A methionine on a strand of the Pseudomonas phage tail protein marked the binding site, just before a long loop rich in proline, valine and leucine. The starting minibinder, 65 residues long, laid two helices against this surface.

Target sequence: MPTYLIDDSGALMGPVELPVVPGLGEQTPSNAVRLPELLSEPNKGFAWTMFNHEPQQVVDLRGPMYRINDGSLEEWTSLGVPPERLTTKQFPGKYYVWREGDWALDKEAQRVALASAALLVRDQRLQEAATRIVPLQYAADLGDATEAEKASLLEWKRYSVKLNRIEQFSDYPLQIEWPSPPSNSLEL

Starting binder: MKEEEKILEEQMKAYAKALAKAMEKLKKPGKSKRERRRDRFYYRWLLEEMNEIRRALRDLRRRRR

Co-folded model of the target and the binder:
Amino acid sequence: MPTYLIDDSGALMGPVELPVVPGLGEQTPSNAVRLPELLSEPNKGFAWTMFNHEPQQVVDLRGPMYRINDGSLEEWTSLGVPPERLTTKQFPGKYYVWREGDWALDKEAQRVALASAALLVRDQRLQEAATRIVPLQYAADLGDATEAEKASLLEWKRYSVKLNRIEQFSDYPLQIEWPSPPSNSLEL
Amino acid sequence: MKEEEKILEEQMKAYAKALAKAMEKLKKPGKSKRERRRDRFYYRWLLEEMNEIRRALRDLRRRRR
């Protein structure tokens, strides 16, 4: 007769061959059961248990599951249908929320966050450009700018104008066409 | 008392032999997830049982003093 151990959750684990001790005869530990026949492979997502002295399949989704409120992991250790607050569906990542039995992208939250990040980067690059423009503009205002300085000033001003227009790109803020900064190379 | 100790020693021998076999099963490649889980559970179960036998032997031997 095949022997199955019973785990902490009540699932049948086996078949196993228990050690035979000379002089004690055949014994069945309290956490084991002997069945008349081998159990078939359980259906996917199920485990065998004992109910009213008969093997029955129950839902077995033990392991890591995802909380629907924030996508965090929780270890589920029970047999049976999990509570509705848990899902087997992997949390896809940032900007996803649980809606109607699945993870859905919150497009507005994504758009707002990406736009905020883009404007922060733009403002940093505008500040860097201003560092290059200010002395060139002073040279031009004083009538002292070289032809190379005048050309550089124009290039930095064009760059700054393009930075300020990134919101006009058709896929903004999901895709952004960032302008390239002027080259440091001198004409020779 | 001597009979009890001899029975526990024979249990320990049988369980140690089963543990060695279970350890070899854990090393076999190409097993399904279910088979690995079963074999790991059985291995741990044997360790727990052997710990209980050791505890019983220690307690029995202490009482003889």
């Amino acid at each position: 007769m095949p022997t199955y151990l019973i785990d902490d959750s009540g699932a049948l684990m086996g078949p196993v061959e228990l050690p035979v001790v000379p002089g004690l005869g055949e014994q069945t530990p309290s956490n084991a059961v002997r069945l008349p026949e081998l159990l078939s492979e359980p259906n996917k997502g199920f485990a065998w248990t004992m109910f009213n002295h008969e093997p029955q399949q129950v839902v077995d989704l033990r392991g890591p599951m995802y909380r629907i409120n924030d996508g965090s992991l929780e270890e589920w250790t029970s047999l049976g249908v999990p509570p509705e607050r848990l899902t087997t569906k992997q949390f896809p990542g940032k900007y996803y929320v649980w809606r109607e039995g699945d993870w859905a992208l919150d497009k507005e939250a994504q758009r707002v966050a990406l736009a905020s990040a883009a404007l922060l980067v733009r403002d940093q690059r505008l500040q860097e450009a201003a560092t290059r423009i200010v002395p060139l503009q002073y040279a031009a205002d004083l009538g002292d700018a070289t032809e190379a300085e005048k050309a550089s000033l124009l290039e930095w001003k064009r760059y700054s104008v393009k930075l300020n227009r990134i919101e006009q790109f058709s896929d903004y803020p999901l895709q952004i066409e960032w302008p390239s900064p002027p080259s440091n190379s001198l004409e020779l | 008392m001597k009979e009890e100790e001899k029975i526990l020693e024979e249990q320990m021998k049988a369980y140690a032999k089963a543990l060695a076999k279970a350890m070899e099963k854990l090393k076999k490649p190409g097993k399904s997830k279910r088979e690995r889980r079963r074999d790991r559970f059985y291995y741990r179960w044997l360790l727990e049982e052997m710990n209980e036998i050791r505890r019983a032997l220690r307690d029995l031997r202490r009482r003889r003093r």

All structures and binding effects here were computed rather than measured, and may be mistaken.

Binder helix 1 followed the loop, with I7, Q11, Y15 and A18 covering target P19, V21 and L24. On helix 2, R37 and F41 met the methionine, M13, while Y42 lay against target V16 and W45 against target L5, L18 and P29. Each new design was made from the best so far, the working design, and compared with it.

## Design 1: Q11Y, R37H, R38H

Together, Q11Y, R37H and R38H came out far behind in the prediction. Binder Q11 had touched target V21 and L24, R38 had rested on G14, and R37 had formed a salt bridge with D60. Histidine, shorter and mostly neutral, probably could not keep that bridge, but the binder could not be placed reliably enough to tell.

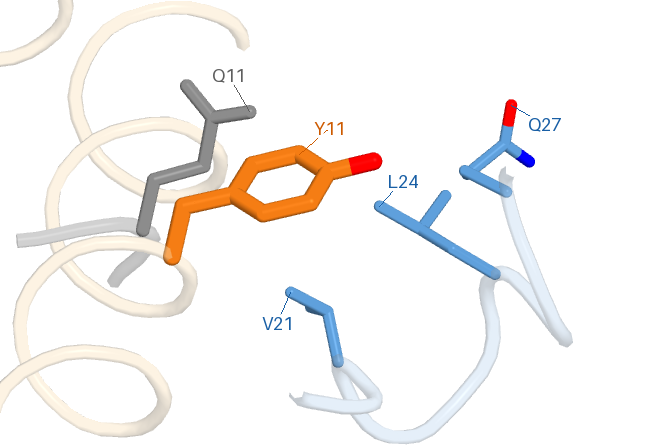
Q11Y beside target V21, L24 and Q27, with the old side chain gray, the new one orange and target residues blue. Dashes in these pictures mark polar contacts in a single prediction; the description keeps to bonds found in a majority of the models.

## Design 2: A18D, R37W

The prediction put A18D with R37W far behind, leaving the binding geometry uncertain. Aspartate brought charge to where alanine had met target P19, and tryptophan removed the partner of target D60. Either could have been responsible.

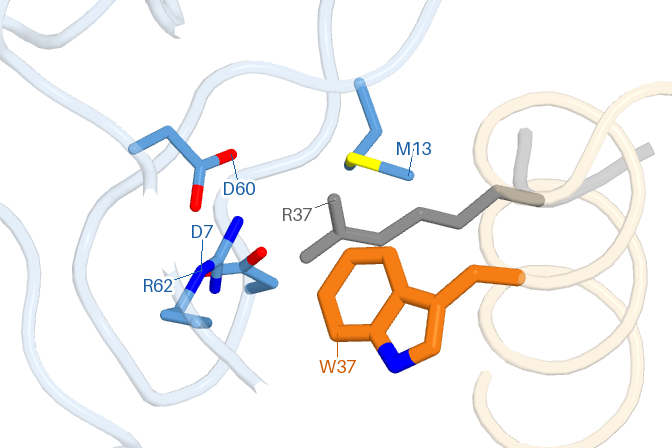
R37W with target D7, M13, D60 and R62.

## Design 3: Y15F, W45E

Pairing Y15F with W45E also came out far behind, with no dependable model of the complex. Position 15, next to target P19, lost only a hydroxyl. The likelier cause was putting a carboxylate where tryptophan had covered target L5, L18 and P29 and hydrogen-bonded to N31.

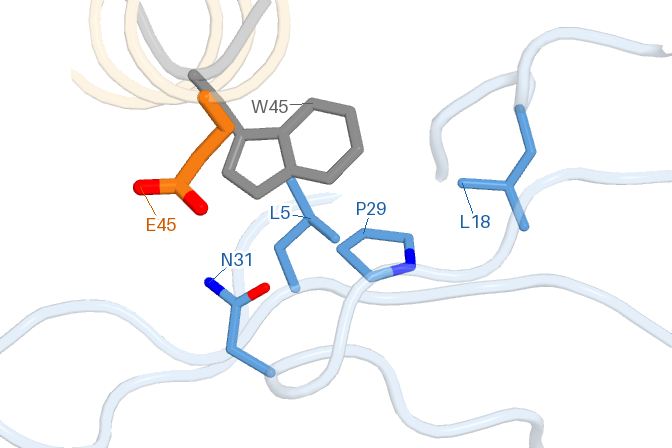
W45E with target L5, L18, P29 and N31.

## Design 4: Y42R

On its own, Y42R fell far behind in the prediction. The tyrosine had lain against target V16 and hydrogen-bonded to the E17 backbone. With arginine, no convincing arrangement emerged, suggesting that a flexible, charged chain was a poor replacement for the ring.

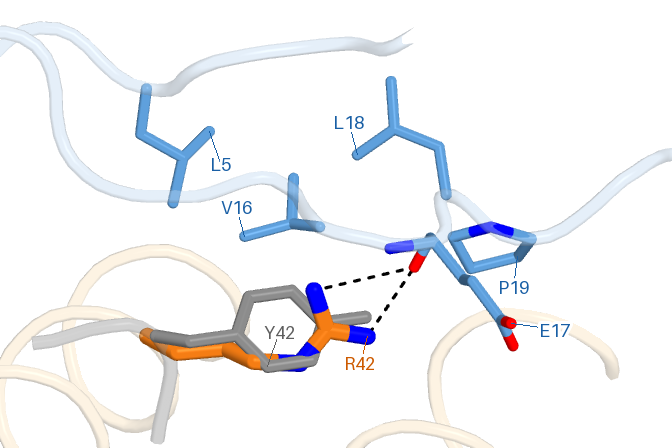
Y42R near target L5, V16 and E17.

## Design 5: I7F, R38Y

I7F plus R38Y came out far behind, so the starting binder remained the working design. Rings replaced side chains that had touched target L24 and G14, respectively. They may have been hard to accommodate, though the complex was too uncertain to show it.

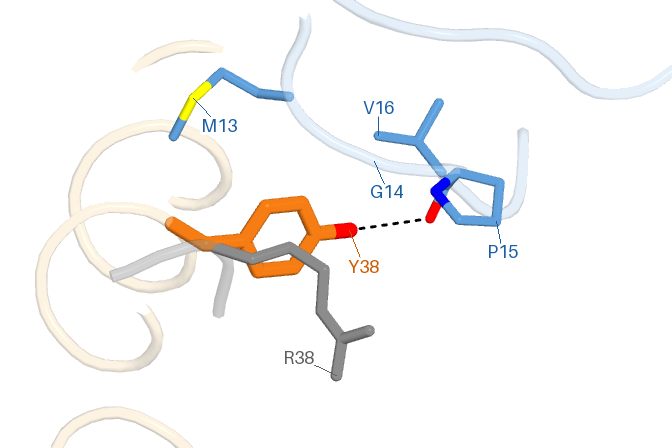
R38Y alongside target M13, G14, P15 and V16.

## Design 6: I7L, Q11K

With I7L and Q11K, the design came out ahead in the prediction, and both were carried forward. Both positions gave up target L24: L7 only grazed V21, P22 and G23, while K11 stayed on V21, presumably through its aliphatic stem. Binder W45 gained packing against target N31. These contacts did not readily explain the improvement.

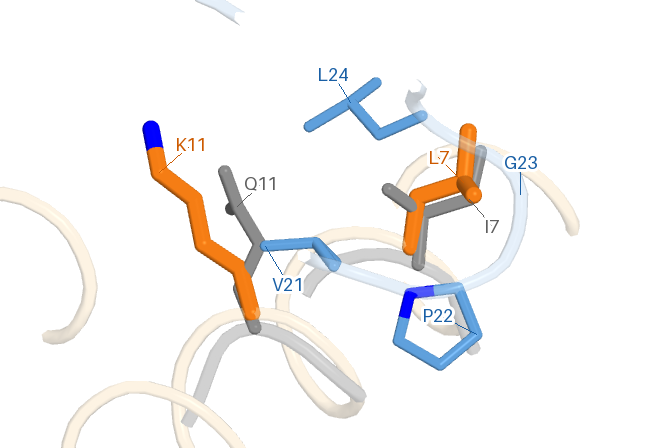
I7L and Q11K beside target V21, P22, G23 and L24.

## Design 7: K11M, R34F, Y42N

The combination of K11M, R34F and Y42N landed far behind the new working design, without a trustworthy placement. It removed the charge that had paired binder R34 with target E41, and the ring that had covered target L5 and V16. Given Y42R, losing that tyrosine was a plausible cause.

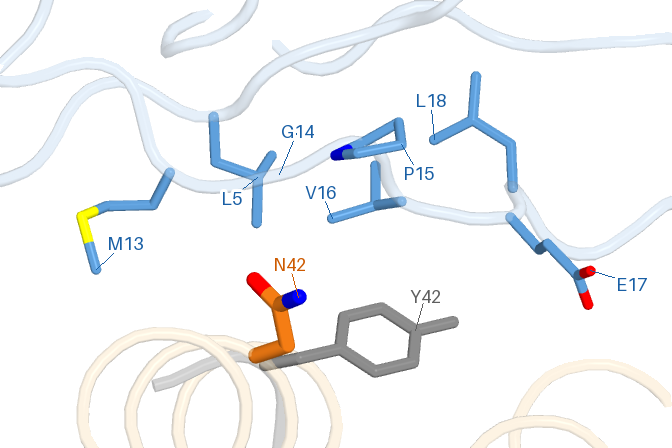
Y42N among target L5, V16, E17 and their neighbours.

## Design 8: E10V, F41Y, Y42K

E10V, F41Y and Y42K came out behind in the prediction. Binder V10 settled against target P22, Y41 added a hydrogen bond to the I6 backbone, and K42 retained the tyrosine's partners, L5, V16 and E17. Binder W45 lost its packing on target N31, but little else in the contacts accounted for the setback.

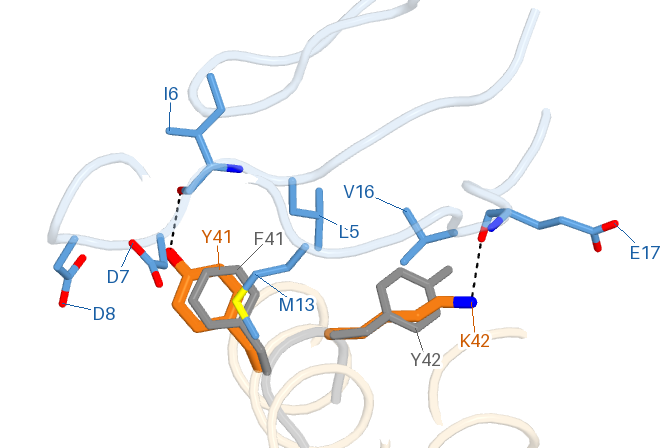
F41Y and Y42K with target L5, I6, M13, V16 and E17.

## Design 9: Y15I

The single substitution Y15I finished far behind. Isoleucine still touched target P19, although binder A14 lost contact with target V21. Aromatic faces stack well on proline, so a branched side chain may have seated helix 1 less well on the loop.

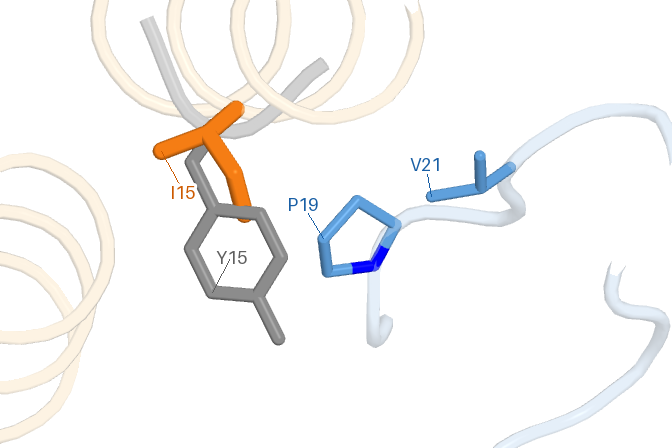
Y15I next to target P19 and V21.

## Design 10: R34K, Y42L

The prediction placed R34K with Y42L behind. Binder K34 left target E41 and P42 for a hydrogen bond to the F46 backbone. L42 still covered target L5 and V16 but, having no hydroxyl, lost the bond to the E17 backbone. The cost could have come from either position.

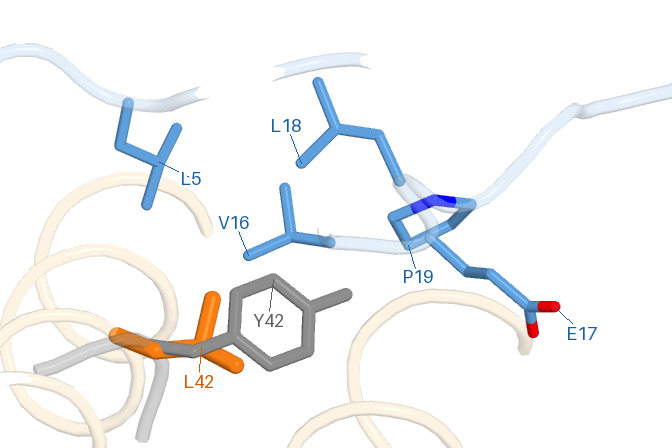
Y42L near target L5, V16 and E17.

## Design 11: R34Y

R34Y alone came out ahead in the prediction and joined the working design. Tyrosine gave up the salt bridge to target E41, but lay against E41 and P42 and hydrogen-bonded to the G14 backbone. Nearby, binder S32 bonded to target E41, and R38 reached target M13. A rigid ring with a polar tip apparently suited this spot better than a positive charge.

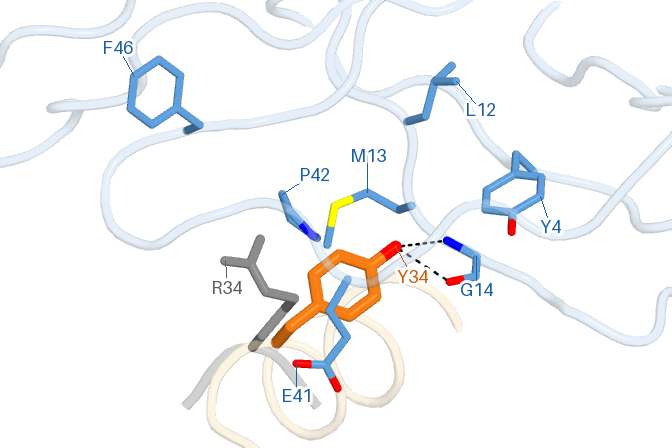
R34Y with target M13, G14, E41 and P42.

## Design 12: F41L, R58A

Combining F41L with R58A left the design behind. The smaller L41 kept target L5, D7 and M13 but no longer reached I6, and binder Y34 shifted from target E41 and P42 toward L12 and M13. Position 58 had no lasting contact with the target in either form, though an indirect effect could not be excluded.

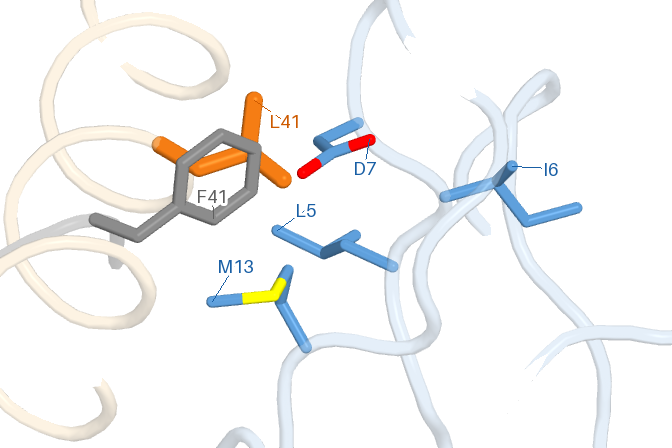
F41L against target L5, I6, D7 and M13.

## Design 13: A14V, A18F

A14V and A18F came out about level with the working design and were not kept. Binder V14 firmed up a glancing contact with target V21, and F18 extended from P19 to E17. Covering more of the loop brought no clear predicted benefit here.

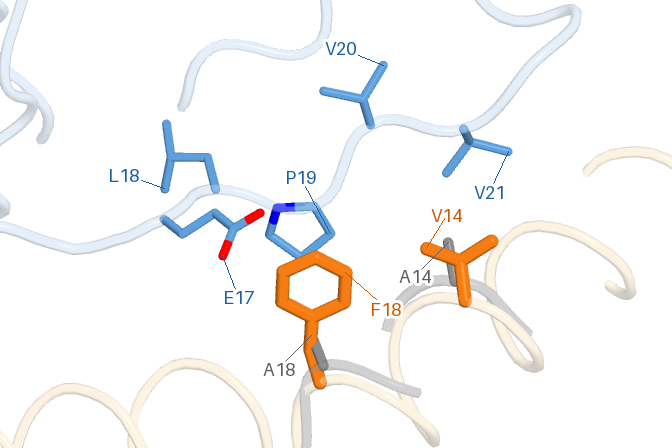
A14V and A18F along target E17 through V21.

## Design 14: Y15F, A18F, F41L

Y15F, A18F and F41L together moved ahead in the prediction, and all three were carried forward. Binder F15 kept target P19 and added Q27, F18 spanned E17, L18 and P19, and L41 again held L5, D7 and M13 without I6. Elsewhere, binder K21 formed a salt bridge with target E17, and K33 bonded to the backbone of target R62. Each substitution had appeared earlier in a design that failed to advance, so the accompanying changes seemed to matter, and none could be credited alone.

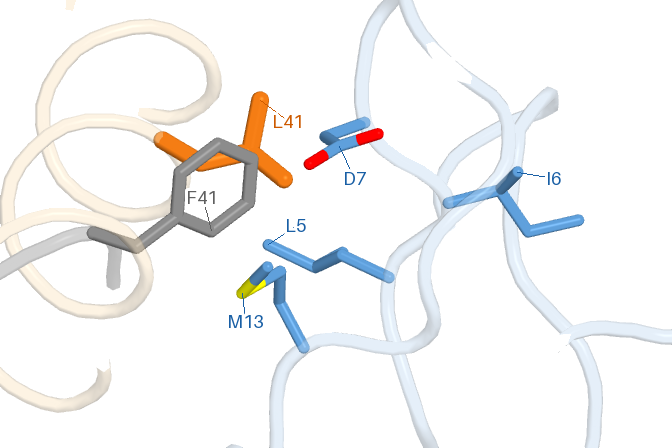
F41L with target L5, I6, D7 and M13.

## Design 15: F18L, R38W

F18L with R38W came out far behind in the prediction. The binder's new leucine touched only target P19, and helix 1 lost both the K21 salt bridge and the contact of F15 with target Q27. W38 spread from target M13 and G14 onto L5 and V16. A looser fit on the loop, excess bulk at position 38, or both may have been to blame.

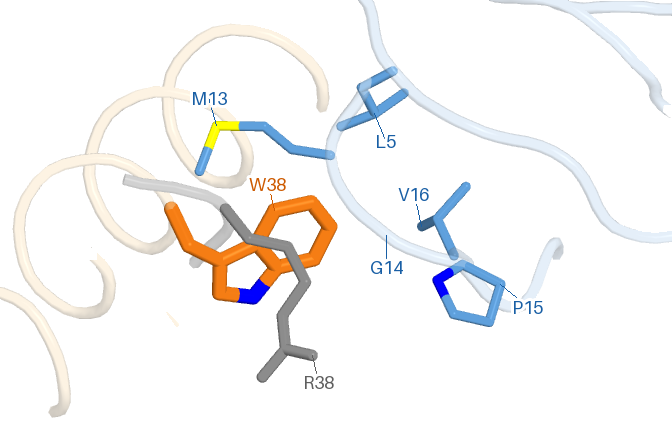
R38W with target L5, M13, G14 and V16.

## What the target wanted

Design 14 was the best overall, far ahead of the start in the prediction, and carried I7L, Q11K, Y15F, A18F, R34Y and F41L.

Final binder: MKEEEKLLEEKMKAFAKFLAKAMEKLKKPGKSKYERRRDRLYYRWLLEEMNEIRRALRDLRRRRR

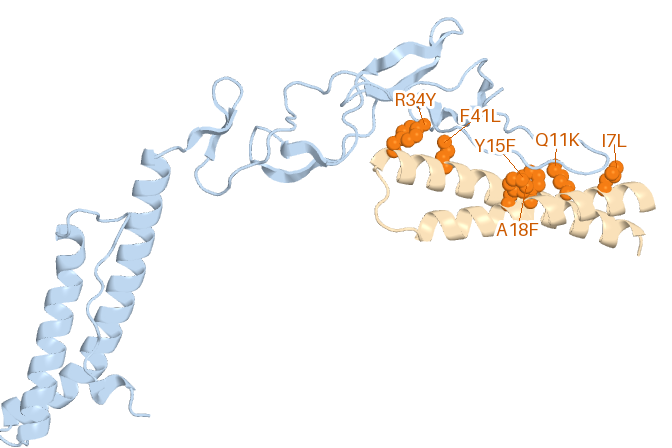
The final complex, with the target pale blue, the binder pale orange and side chains that differ from the start as orange spheres.

On helix 1, the predictions favored aromatic rings around target P19, most clearly at binder position 15 and, in combination, at 18. Binder L7 and K11 covered the loop around target V21 and L24, while K21 paired with target E17.

On helix 2, they favored tyrosines at 34 and 42, each combining packing with hydrogen bonding to the target backbone. Alongside these were a hydrophobic residue at 41, over target L5 and M13, and tryptophan at 45, against target L18, P19 and P29. Binder R37 and R44 supplied positive charges for target D60 and D8.

The clearest things to avoid were isoleucine at 15 and arginine at 42, each a large predicted loss by itself. Other replacements of Y42, rings at 38, and loss of R37 or W45 also came out behind, though always in company with other substitutions.